Designing a minibinder for a SAV-6107-like HEPN domain

The target is a SAV-6107-like HEPN domain-containing protein from Gemmatimonadota, and the sequence used here may be just one of its domains.

Target sequence: MPSKSAPRPPAPSDHPVRDAADALCRAAQESSHQHDRLARVLKHGLDDLELEGVAEVVDLCDGILVKATARYEMVAADGRARDEAWWRAANALWMAAREYCRRHAQSDAVATRLKKHGTKELSEISVEYELELSARMALRQALAGYLAIRPEAA

The site is helical. It combines a nonpolar stretch (L49, G53, V54, V57, L60, I64) with acidic residues (E30, E52, E56, D59) and other polar ones (R26, Q34, R37, K67). The binder has 67 residues and begins with its first two helices against this surface.

Starting binder: MSELKRELAAPLSEVLKMPLDEAQKEKLREVIKGVKIMRNNPLSEEEKKKIVEKMLKKVEEIIREAQ

Folding the sequences together gives this model.
């Protein structure tokens, strides 16, 4: 087993799959941090400016996550079936990020329909929010798994 | 596009953690309004870049003043 005590060489810049996975990791990490912050601000409800600001930061971070997810999908197409530890962790992170992005888009679509058409079934939007939350928790788990394999991505 | 959003996201996140006076809060409201304009309107890439540069300058100014 290689030593963990010495500085490791940086990942070569000619490894675009590794770069894409690291960018995905950072985007997922920042999205997760800002969603936690939004939850705290919503729970306390003390400052409309902070709530609006954090909501816009979350949207910016989730947009970055969407792009990083698509980039990994494109760059890593040939390696997605590989069974090495790094590939398993990177692909698990990508699958979780893809599912979160899909659920978030669906939640946005439902919310947009409610805004346009007034009151809709509250159960529909509640289900979509629950599915999105579950996907975000799975993304956190996949993120932790990737960082356990490649902590320098943090 | 994601590079432009990345440039603004971190400093906006930082300034939201800082104690701000009322003048600084008003500048922050202008930044938030600019981000909302980009999200809510179909803008060209040049229009988005112009807004991001202006908002980034304002956020960096707030950070300097609040430190």
């Amino acid at each position: 087993m290689p030593s963990k005590s010495a500085p490791r060489p940086p990942a070569p810049s000619d490894h675009p799959v590794r770069d894409a996975a690291d960018a995905l990791c950072r985007a997922a990490q920042e999205s997760s941090h800002q969603h936690d912050r939004l939850a705290r601000v919503l729970k306390h409800g003390l400052d409309d400016l902070e709530l609006e600001g954090v909501a816009e930061v979350v949207d910016l971070c989730d947009g970055i996550l969407v792009k990083a997810t698509a980039r990994y999908e494109m760059v890593a197409a040939d390696g997605r079936a590989r069974d090495e530890a790094w590939w398993r962790a990177a692909n698990a992170l990508w699958m979780a990020a893809r599912e979160y992005c899909r659920r978030h888009a669906q939640s946005d679509a439902v919310a947009t329909r409610l805004k346009k058409h007034g009151t809709k079934e509250l159960s529909e939007i509640s289900v979509e929010y629950e599915l999105e939350l579950s996907a975000r928790m799975a993304l956190r788990q996949a993120l932790a798994g990737y960082l356990a394999i490649r902590p320098e991505a943090a | 596009m994601s590079e432009l959003k990345r440039e603004l996201a971190a400093p906006l996140s930082e300034v939201l953690k800082m104690p701000l006076d009322e003048a600084q809060k008003e500048k922050l409201r202008e930044v938030i309004k600019g981000v909302k304009i980009m999200r809510n309107n179909p803008l060209s890439e040049e229009e988005k870049k112009k807004i991001v540069e202006k908002m980034l300058k304002k956020v960096e100014e707030i950070i300097r003043e609040a430190q």

All structures and binding effects described here come from computation, and none has been measured. Each candidate applies mutations to the binder's running best, initially the starting design, and is compared with it.

Candidate 1. Binder R6, in helix 1, lies against target I64, and R29, in helix 2, against target L49. What do R6Y and R29D do together? Result: Predicted binding is weaker, and the model cannot place the binder reliably. Aspartate may be a poor neighbor for leucine, but the two effects cannot be separated.

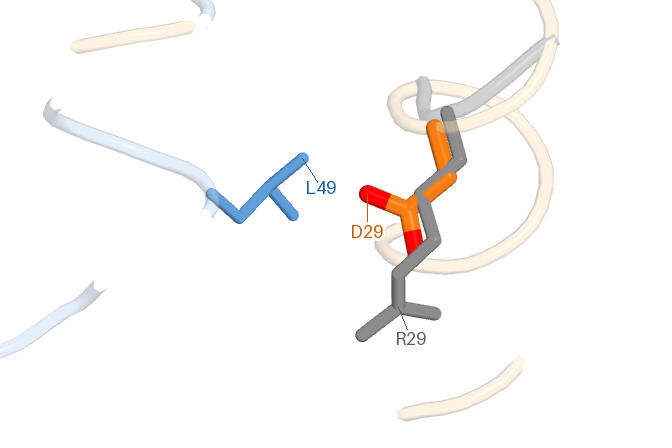
R29D overlaid on the earlier pose near target L49, with the old side chain gray, the new one orange and target residues blue. Each close-up shows one of several predicted models, with close polar atoms joined by dashes; some don't hold up in repeat predictions, and the text doesn't count them.

Candidate 2. In helix 2, L28 and R29 touch target L49, while V35 touches target E56 and L60. How does the combination L28V, R29P and V35A fare? Result: It underperforms in silico, with no dependable pose. Proline may disrupt the helix, and the two smaller side chains offer less packing surface.

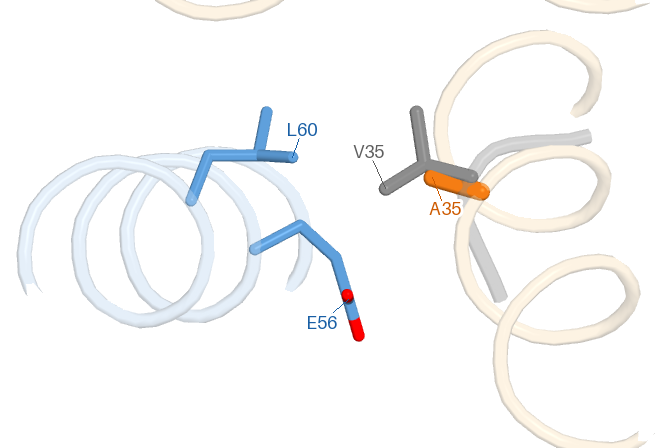
V35A overlaid on the earlier pose, with target E56 and L60.

Candidate 3. Binder L16 covers target G53 and V54, K17 meets target R37, and V35 rests on target E56 and L60. What follows from L16V, K17D and V35K? Result: Predicted binding weakens and the placement becomes uncertain. Aspartate could in principle pair with R37, but shortening L16 and putting a charge beside L60 may cost more.

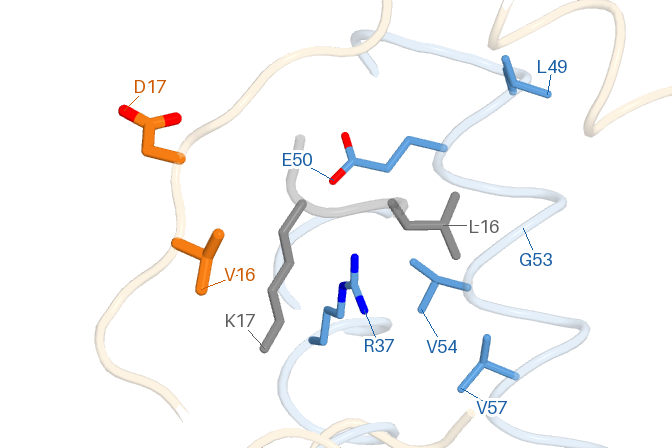
L16V and K17D overlaid on the earlier pose, with target R37, G53, V54 and V57.

Candidate 4. Binder S13 hydrogen-bonds to target Q34 and R37 and touches V57. Binder K17 lies against target R37, and K36 forms a salt bridge with target E52. What is the effect of S13F, K17R and K36E? Result: The candidate underperforms in silico and lacks a clear binding mode. Phenylalanine has no side-chain hydrogen-bonding group, and glutamate would face an acidic patch, so either could be responsible.

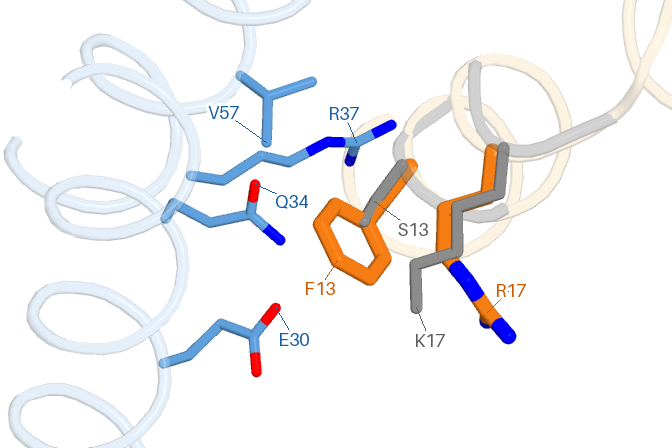
S13F and K17R overlaid on the earlier pose, with target Q34, R37 and V57.

Candidate 5. Binder K5 leans on target L60, while R39 pairs with target E56 and touches D59. How do K5F and R39N change things? Result: Predicted binding is weaker, with no reliable pose. Losing the salt bridge is a plausible cause, though the bulky phenylalanine may contribute.

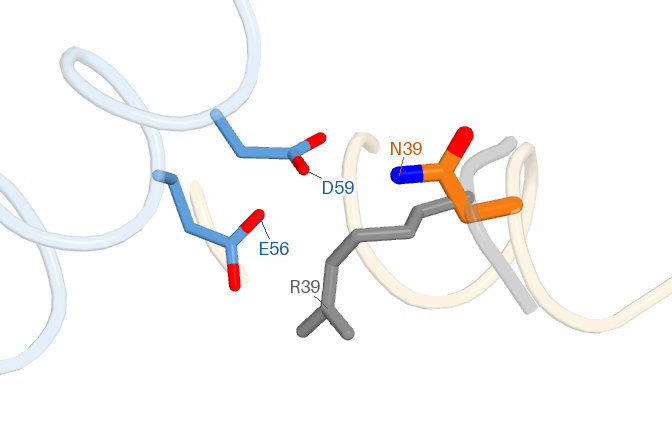
R39N overlaid on the earlier pose, with target E56 and D59.

Candidate 6. Binder K5 and A9 both contact target L60, and K25 contacts target L49. What happens with K5M, A9V and K25E? Result: This set underperforms in silico, and its position on the target is unresolved. Valine may crowd the space alanine fills, and the mutations at 5 and 25 make the binder more negative against a partly acidic site.

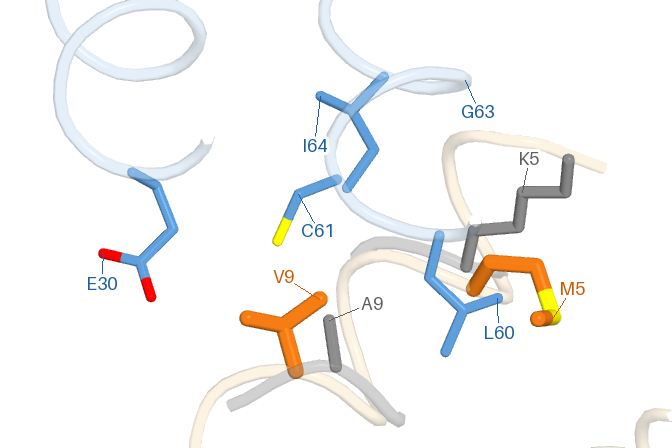
A9V and K5M overlaid on the earlier pose, with target E30, L60 and I64.

Candidate 7. Binder A9 sits against target L60, and R39 reaches target E56 and D59. What comes of A9P with R39K? Result: Predicted binding is weaker, and no trustworthy complex emerges. Lysine keeps the charge, so proline inside helix 1 is the likelier problem, although neither is tested alone.

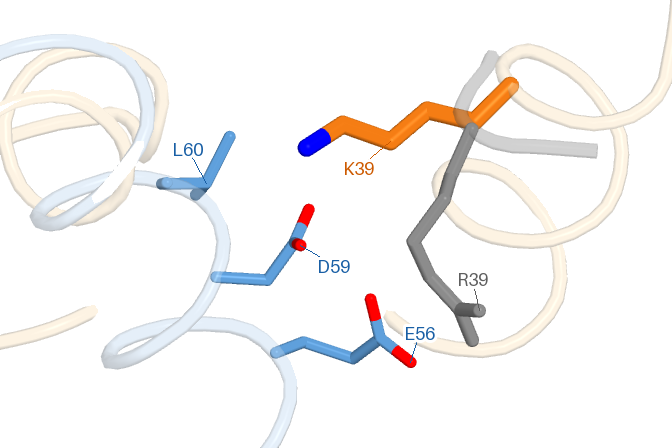
R39K overlaid on the earlier pose, with target E56, D59 and L60.

Candidate 8. Binder S13 makes hydrogen bonds to target Q34 and R37. What does S13N do by itself? Result: It underperforms in silico, without a convincing pose. Asparagine can also form hydrogen bonds, so the loss has no obvious explanation in the contacts.

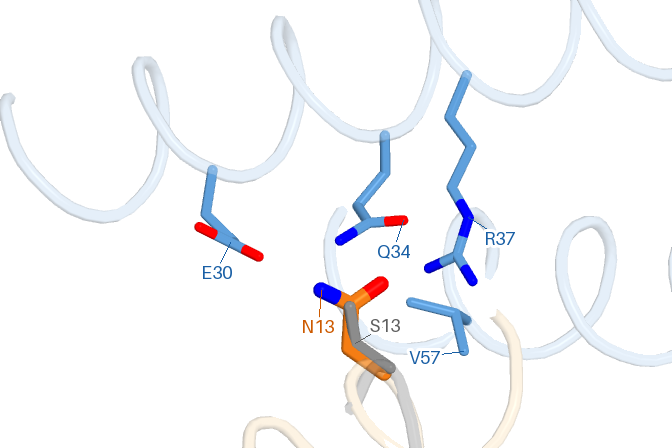
S13N overlaid on the earlier pose, with target Q34, R37 and V57.

Candidate 9. Binder V35 packs against target E56 and L60. How does V35I, one carbon larger, compare? Result: Predicted binding is stronger, and this becomes the running best. Yet I35 only grazes those residues, and binder R39 loses its packing against target D59. The contacts do not account for the gain, which might reflect isoleucine's better fit to a helix.

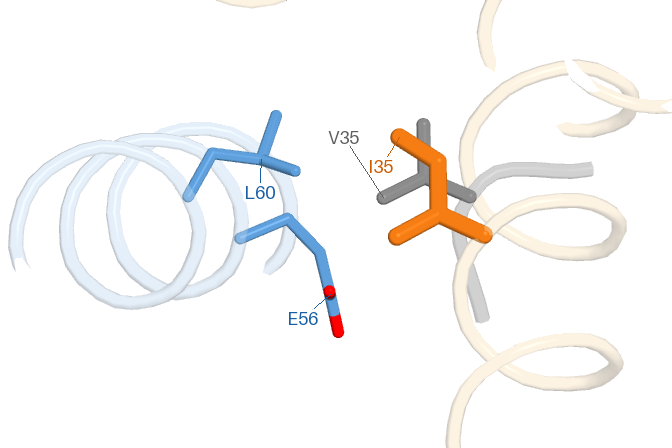
V35I beside target E56 and L60.

Candidate 10. Binder R6 touches target I64, and S13 bonds to target Q34 and R37. With I35 in place, what do R6Y and S13N do? Result: The pair outperforms the running best in silico by a wide margin and is carried forward. Y6 spreads across target L60, G63, I64 and K67. N13 keeps hydrogen bonds to Q34 and R37, and binder L16 gains a backbone hydrogen bond to R37. The ring's broad contact may help, but neither mutation earns sole credit. Both appear in earlier losing candidates, so their value seems to depend on the surrounding sequence.

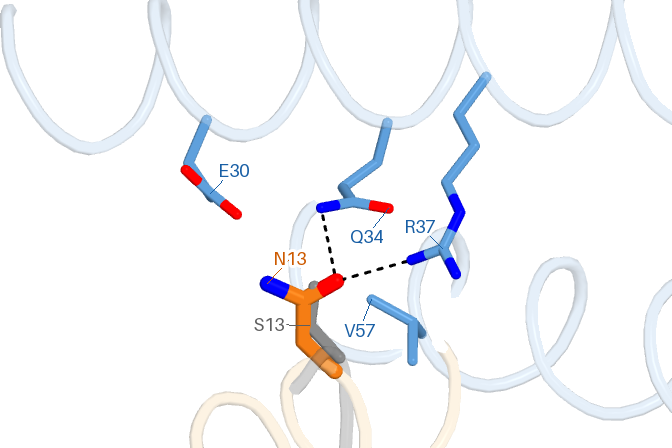
S13N beside target Q34, R37 and V57.

Candidate 11. Binder S2 and Q24 have no consistent target contact at this stage, while I32 lies on target E52 and G53. How do S2T, Q24N and I32L perform? Result: Predicted binding is much weaker. L32 keeps both contacts and adds target E56, while T2 and N24 stay clear of the target. The contacts leave the drop unexplained, though effects on the binder's own helices are possible.

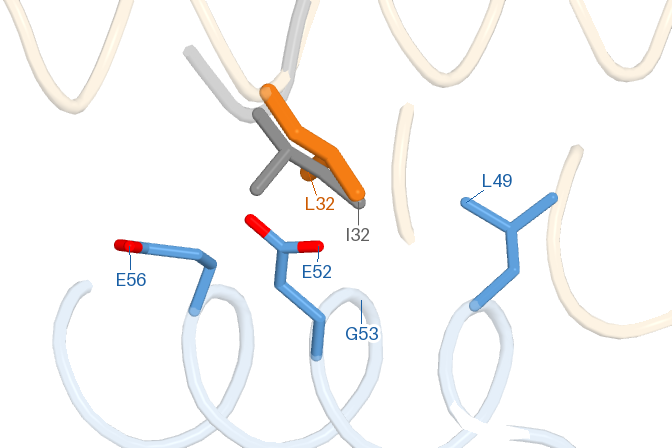
I32L beside target L49, E52, G53 and E56.

Candidate 12. Binder P11, in helix 1, and Q67, at the chain's end, make no lasting target contact, and I32 still touches target E52 and G53. What about P11L, I32L and Q67N? Result: This combination outperforms in silico, and all three mutations join the running best. L32 again reaches target E56, while L11 and N67 stay off the target. Binder E3 gains a salt bridge with target R26, K5 reaches target I64, and Y6 trades target L60, G63 and K67 for R26. Replacing proline may regularize helix 1 and allow this shift. Since I32L also appears in candidate 11, it does not secure a gain whatever accompanies it.

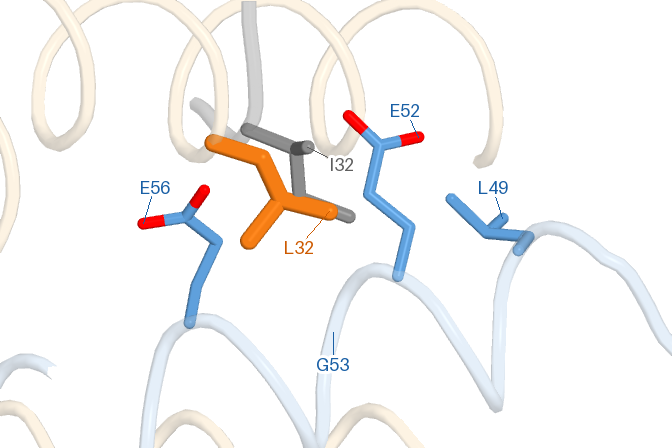
I32L with target L49, E52, G53 and E56.

Candidate 13. Binder N13 now packs against target R37, and K25 against target L49. What is the outcome of N13W and K25M? Result: Predicted binding is far weaker, and the pose becomes unreliable. Tryptophan may be too large here, as phenylalanine may be in candidate 4, but the lost lysine could also matter.

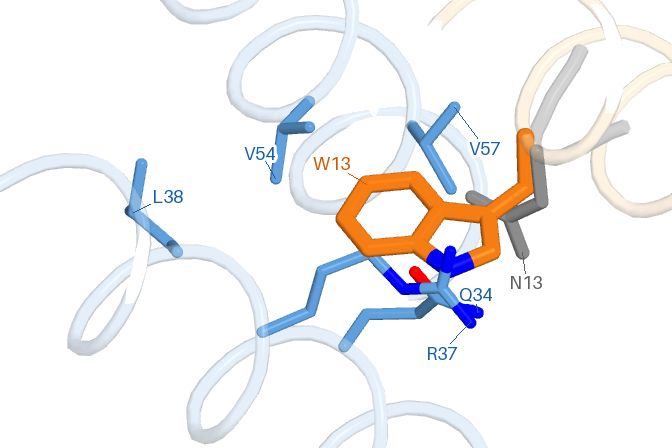
N13W overlaid on the earlier pose, with target Q34, R37 and V57.

Candidate 14. Binder L32 lies over target E52, G53 and E56. What does L32N alone do? Result: It underperforms heavily in silico, leaving no well-defined complex. Glycine has no side chain, so G53 probably offers a shallow hollow that a nonpolar residue fills better than a shorter, polar amide.

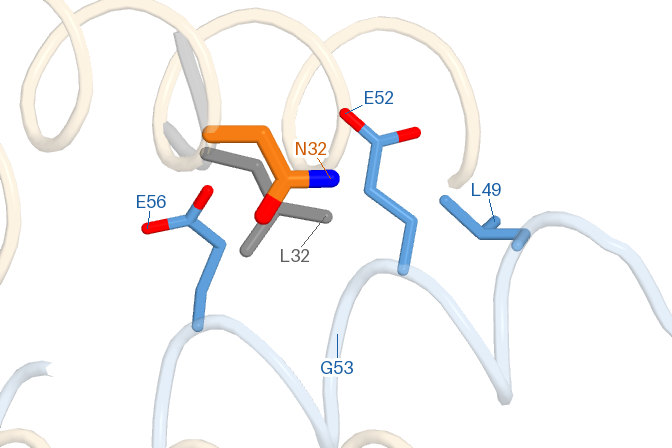
L32N overlaid on the earlier pose, with target E52, G53 and E56.

Candidate 15. Binder Y6 now contacts target R26, E30 and I64 and hydrogen-bonds to the backbone of A27, while L32 covers target E52, G53 and E56. How do Y6N and L32I fare? Result: Predicted binding is much weaker, with no secure placement. Isoleucine serves at 32 in earlier running bests, which makes loss of the ring the stronger suspect.

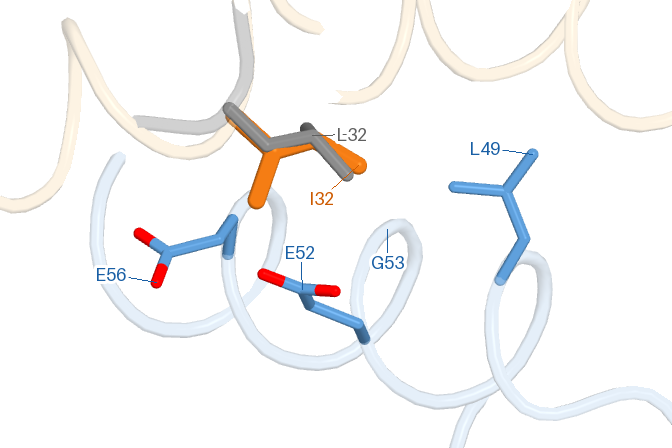
L32I overlaid on the earlier pose, with target E52, G53 and E56.

Candidate 16. Binder Y6 sits among target R26, A27, E30 and I64, and N13 rests on target R37. What do Y6W and N13G bring? Result: The candidate underperforms by a large margin in silico. W6 packs against all four residues but lacks the hydrogen bond to A27, and G13 bonds to R37 through the backbone. Binder A9 gains contact with target L60 as K5 loses it. The missing tyrosine hydroxyl or glycine's tendency to loosen a helix could explain the decline.

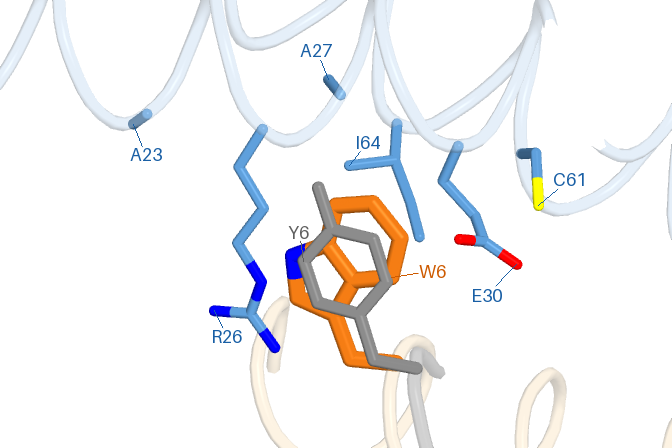
Y6W among target R26, A27, E30 and I64.

Candidate 17. Binder L8 contacts target L60, and K25 contacts target L49. What happens under L8M and K25G? Result: Predicted binding is far weaker, and the binder's position is in doubt. Glycine removes the side chain meeting L49 and may destabilize helix 2, while methionine may pack less snugly than leucine.

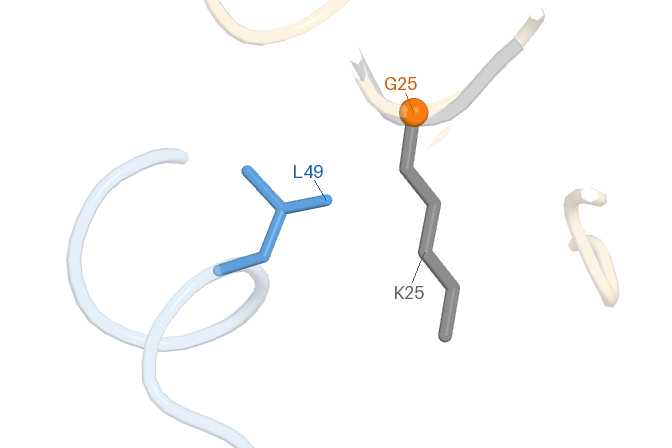
K25G overlaid on the earlier pose, with target L49.

Candidate 18. Binder L8 rests against target L60. How does the single mutation L8Y compare? Result: It greatly underperforms in silico and yields no credible pose. The larger ring with its polar tip probably fits badly in this leucine-to-leucine contact.

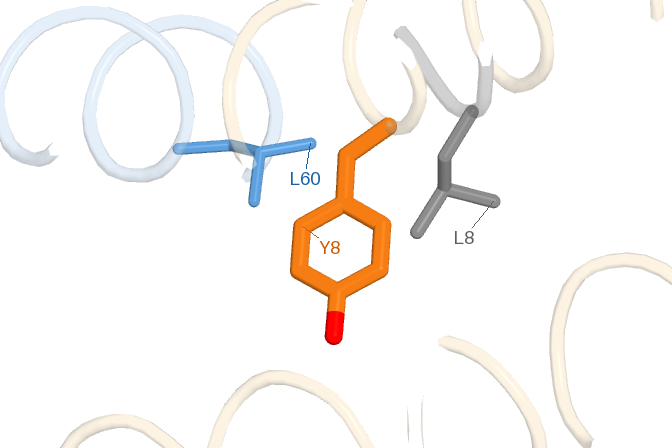
L8Y overlaid on the earlier pose, with target L60.

Candidate 19. Binder L12, in helix 1, packs against target V57. What is the effect of L12N? Result: Predicted binding is much weaker, and the model settles on no dependable arrangement. An amide would likely give up hydrophobic packing without finding a hydrogen-bond partner on valine.

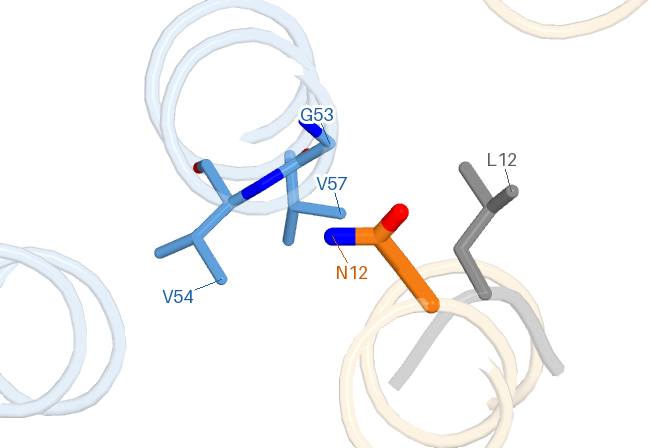
L12N overlaid on the earlier pose, with target G53, V54 and V57.

The best design overall is candidate 12, which carries R6Y, P11L, S13N, I32L, V35I and Q67N. Its predicted binding is far stronger than that of the start, and its interface is modelled with confidence.

Final binder: MSELKYELAALLNEVLKMPLDEAQKEKLREVLKGIKIMRNNPLSEEEKKKIVEKMLKKVEEIIREAN

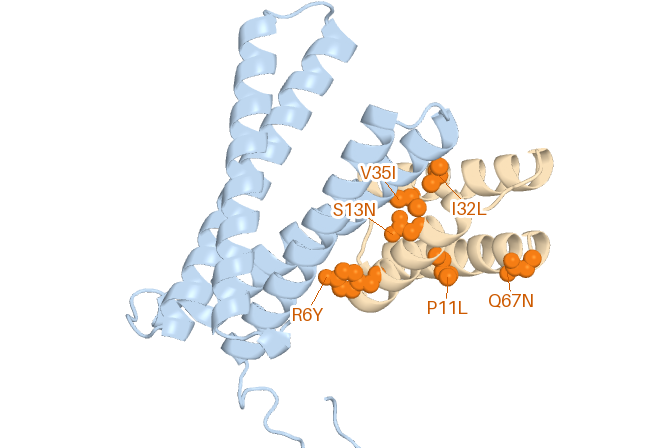
The final complex, with the target pale blue, the binder pale orange and side chains that differ from the start as orange spheres.

The predictions favor a row of binder leucines along the target's nonpolar stretch: L8 on L60, L12 on V57, L16 on G53 and V54, L28 on L49, and L32 over G53. Single mutations give the clearest support, arguing against tyrosine at 8 and asparagine at 12 or 32. They also favor isoleucine over valine at 35, despite its minimal contact.

At binder position 6, the predictions favor tyrosine, with a ring for packing and a hydroxyl suited to the target's A27 backbone. Position 13 appears to suit a modest polar side chain beside target R37, with asparagine's value depending on context. Complementary charges complete the modelled interface: binder K36 with target E52, R39 with E56 and D59, E3 with R26, and E45 with K67. Like charges remain where binder K17 nears target R37 and binder K48 nears target K67.

The predictions weigh against proline or glycine within the contacting helices, aromatic residues at 13, and loss of the positive charges facing the acidic patch. These cautions are less certain, because they rest on candidates with several mutations at once.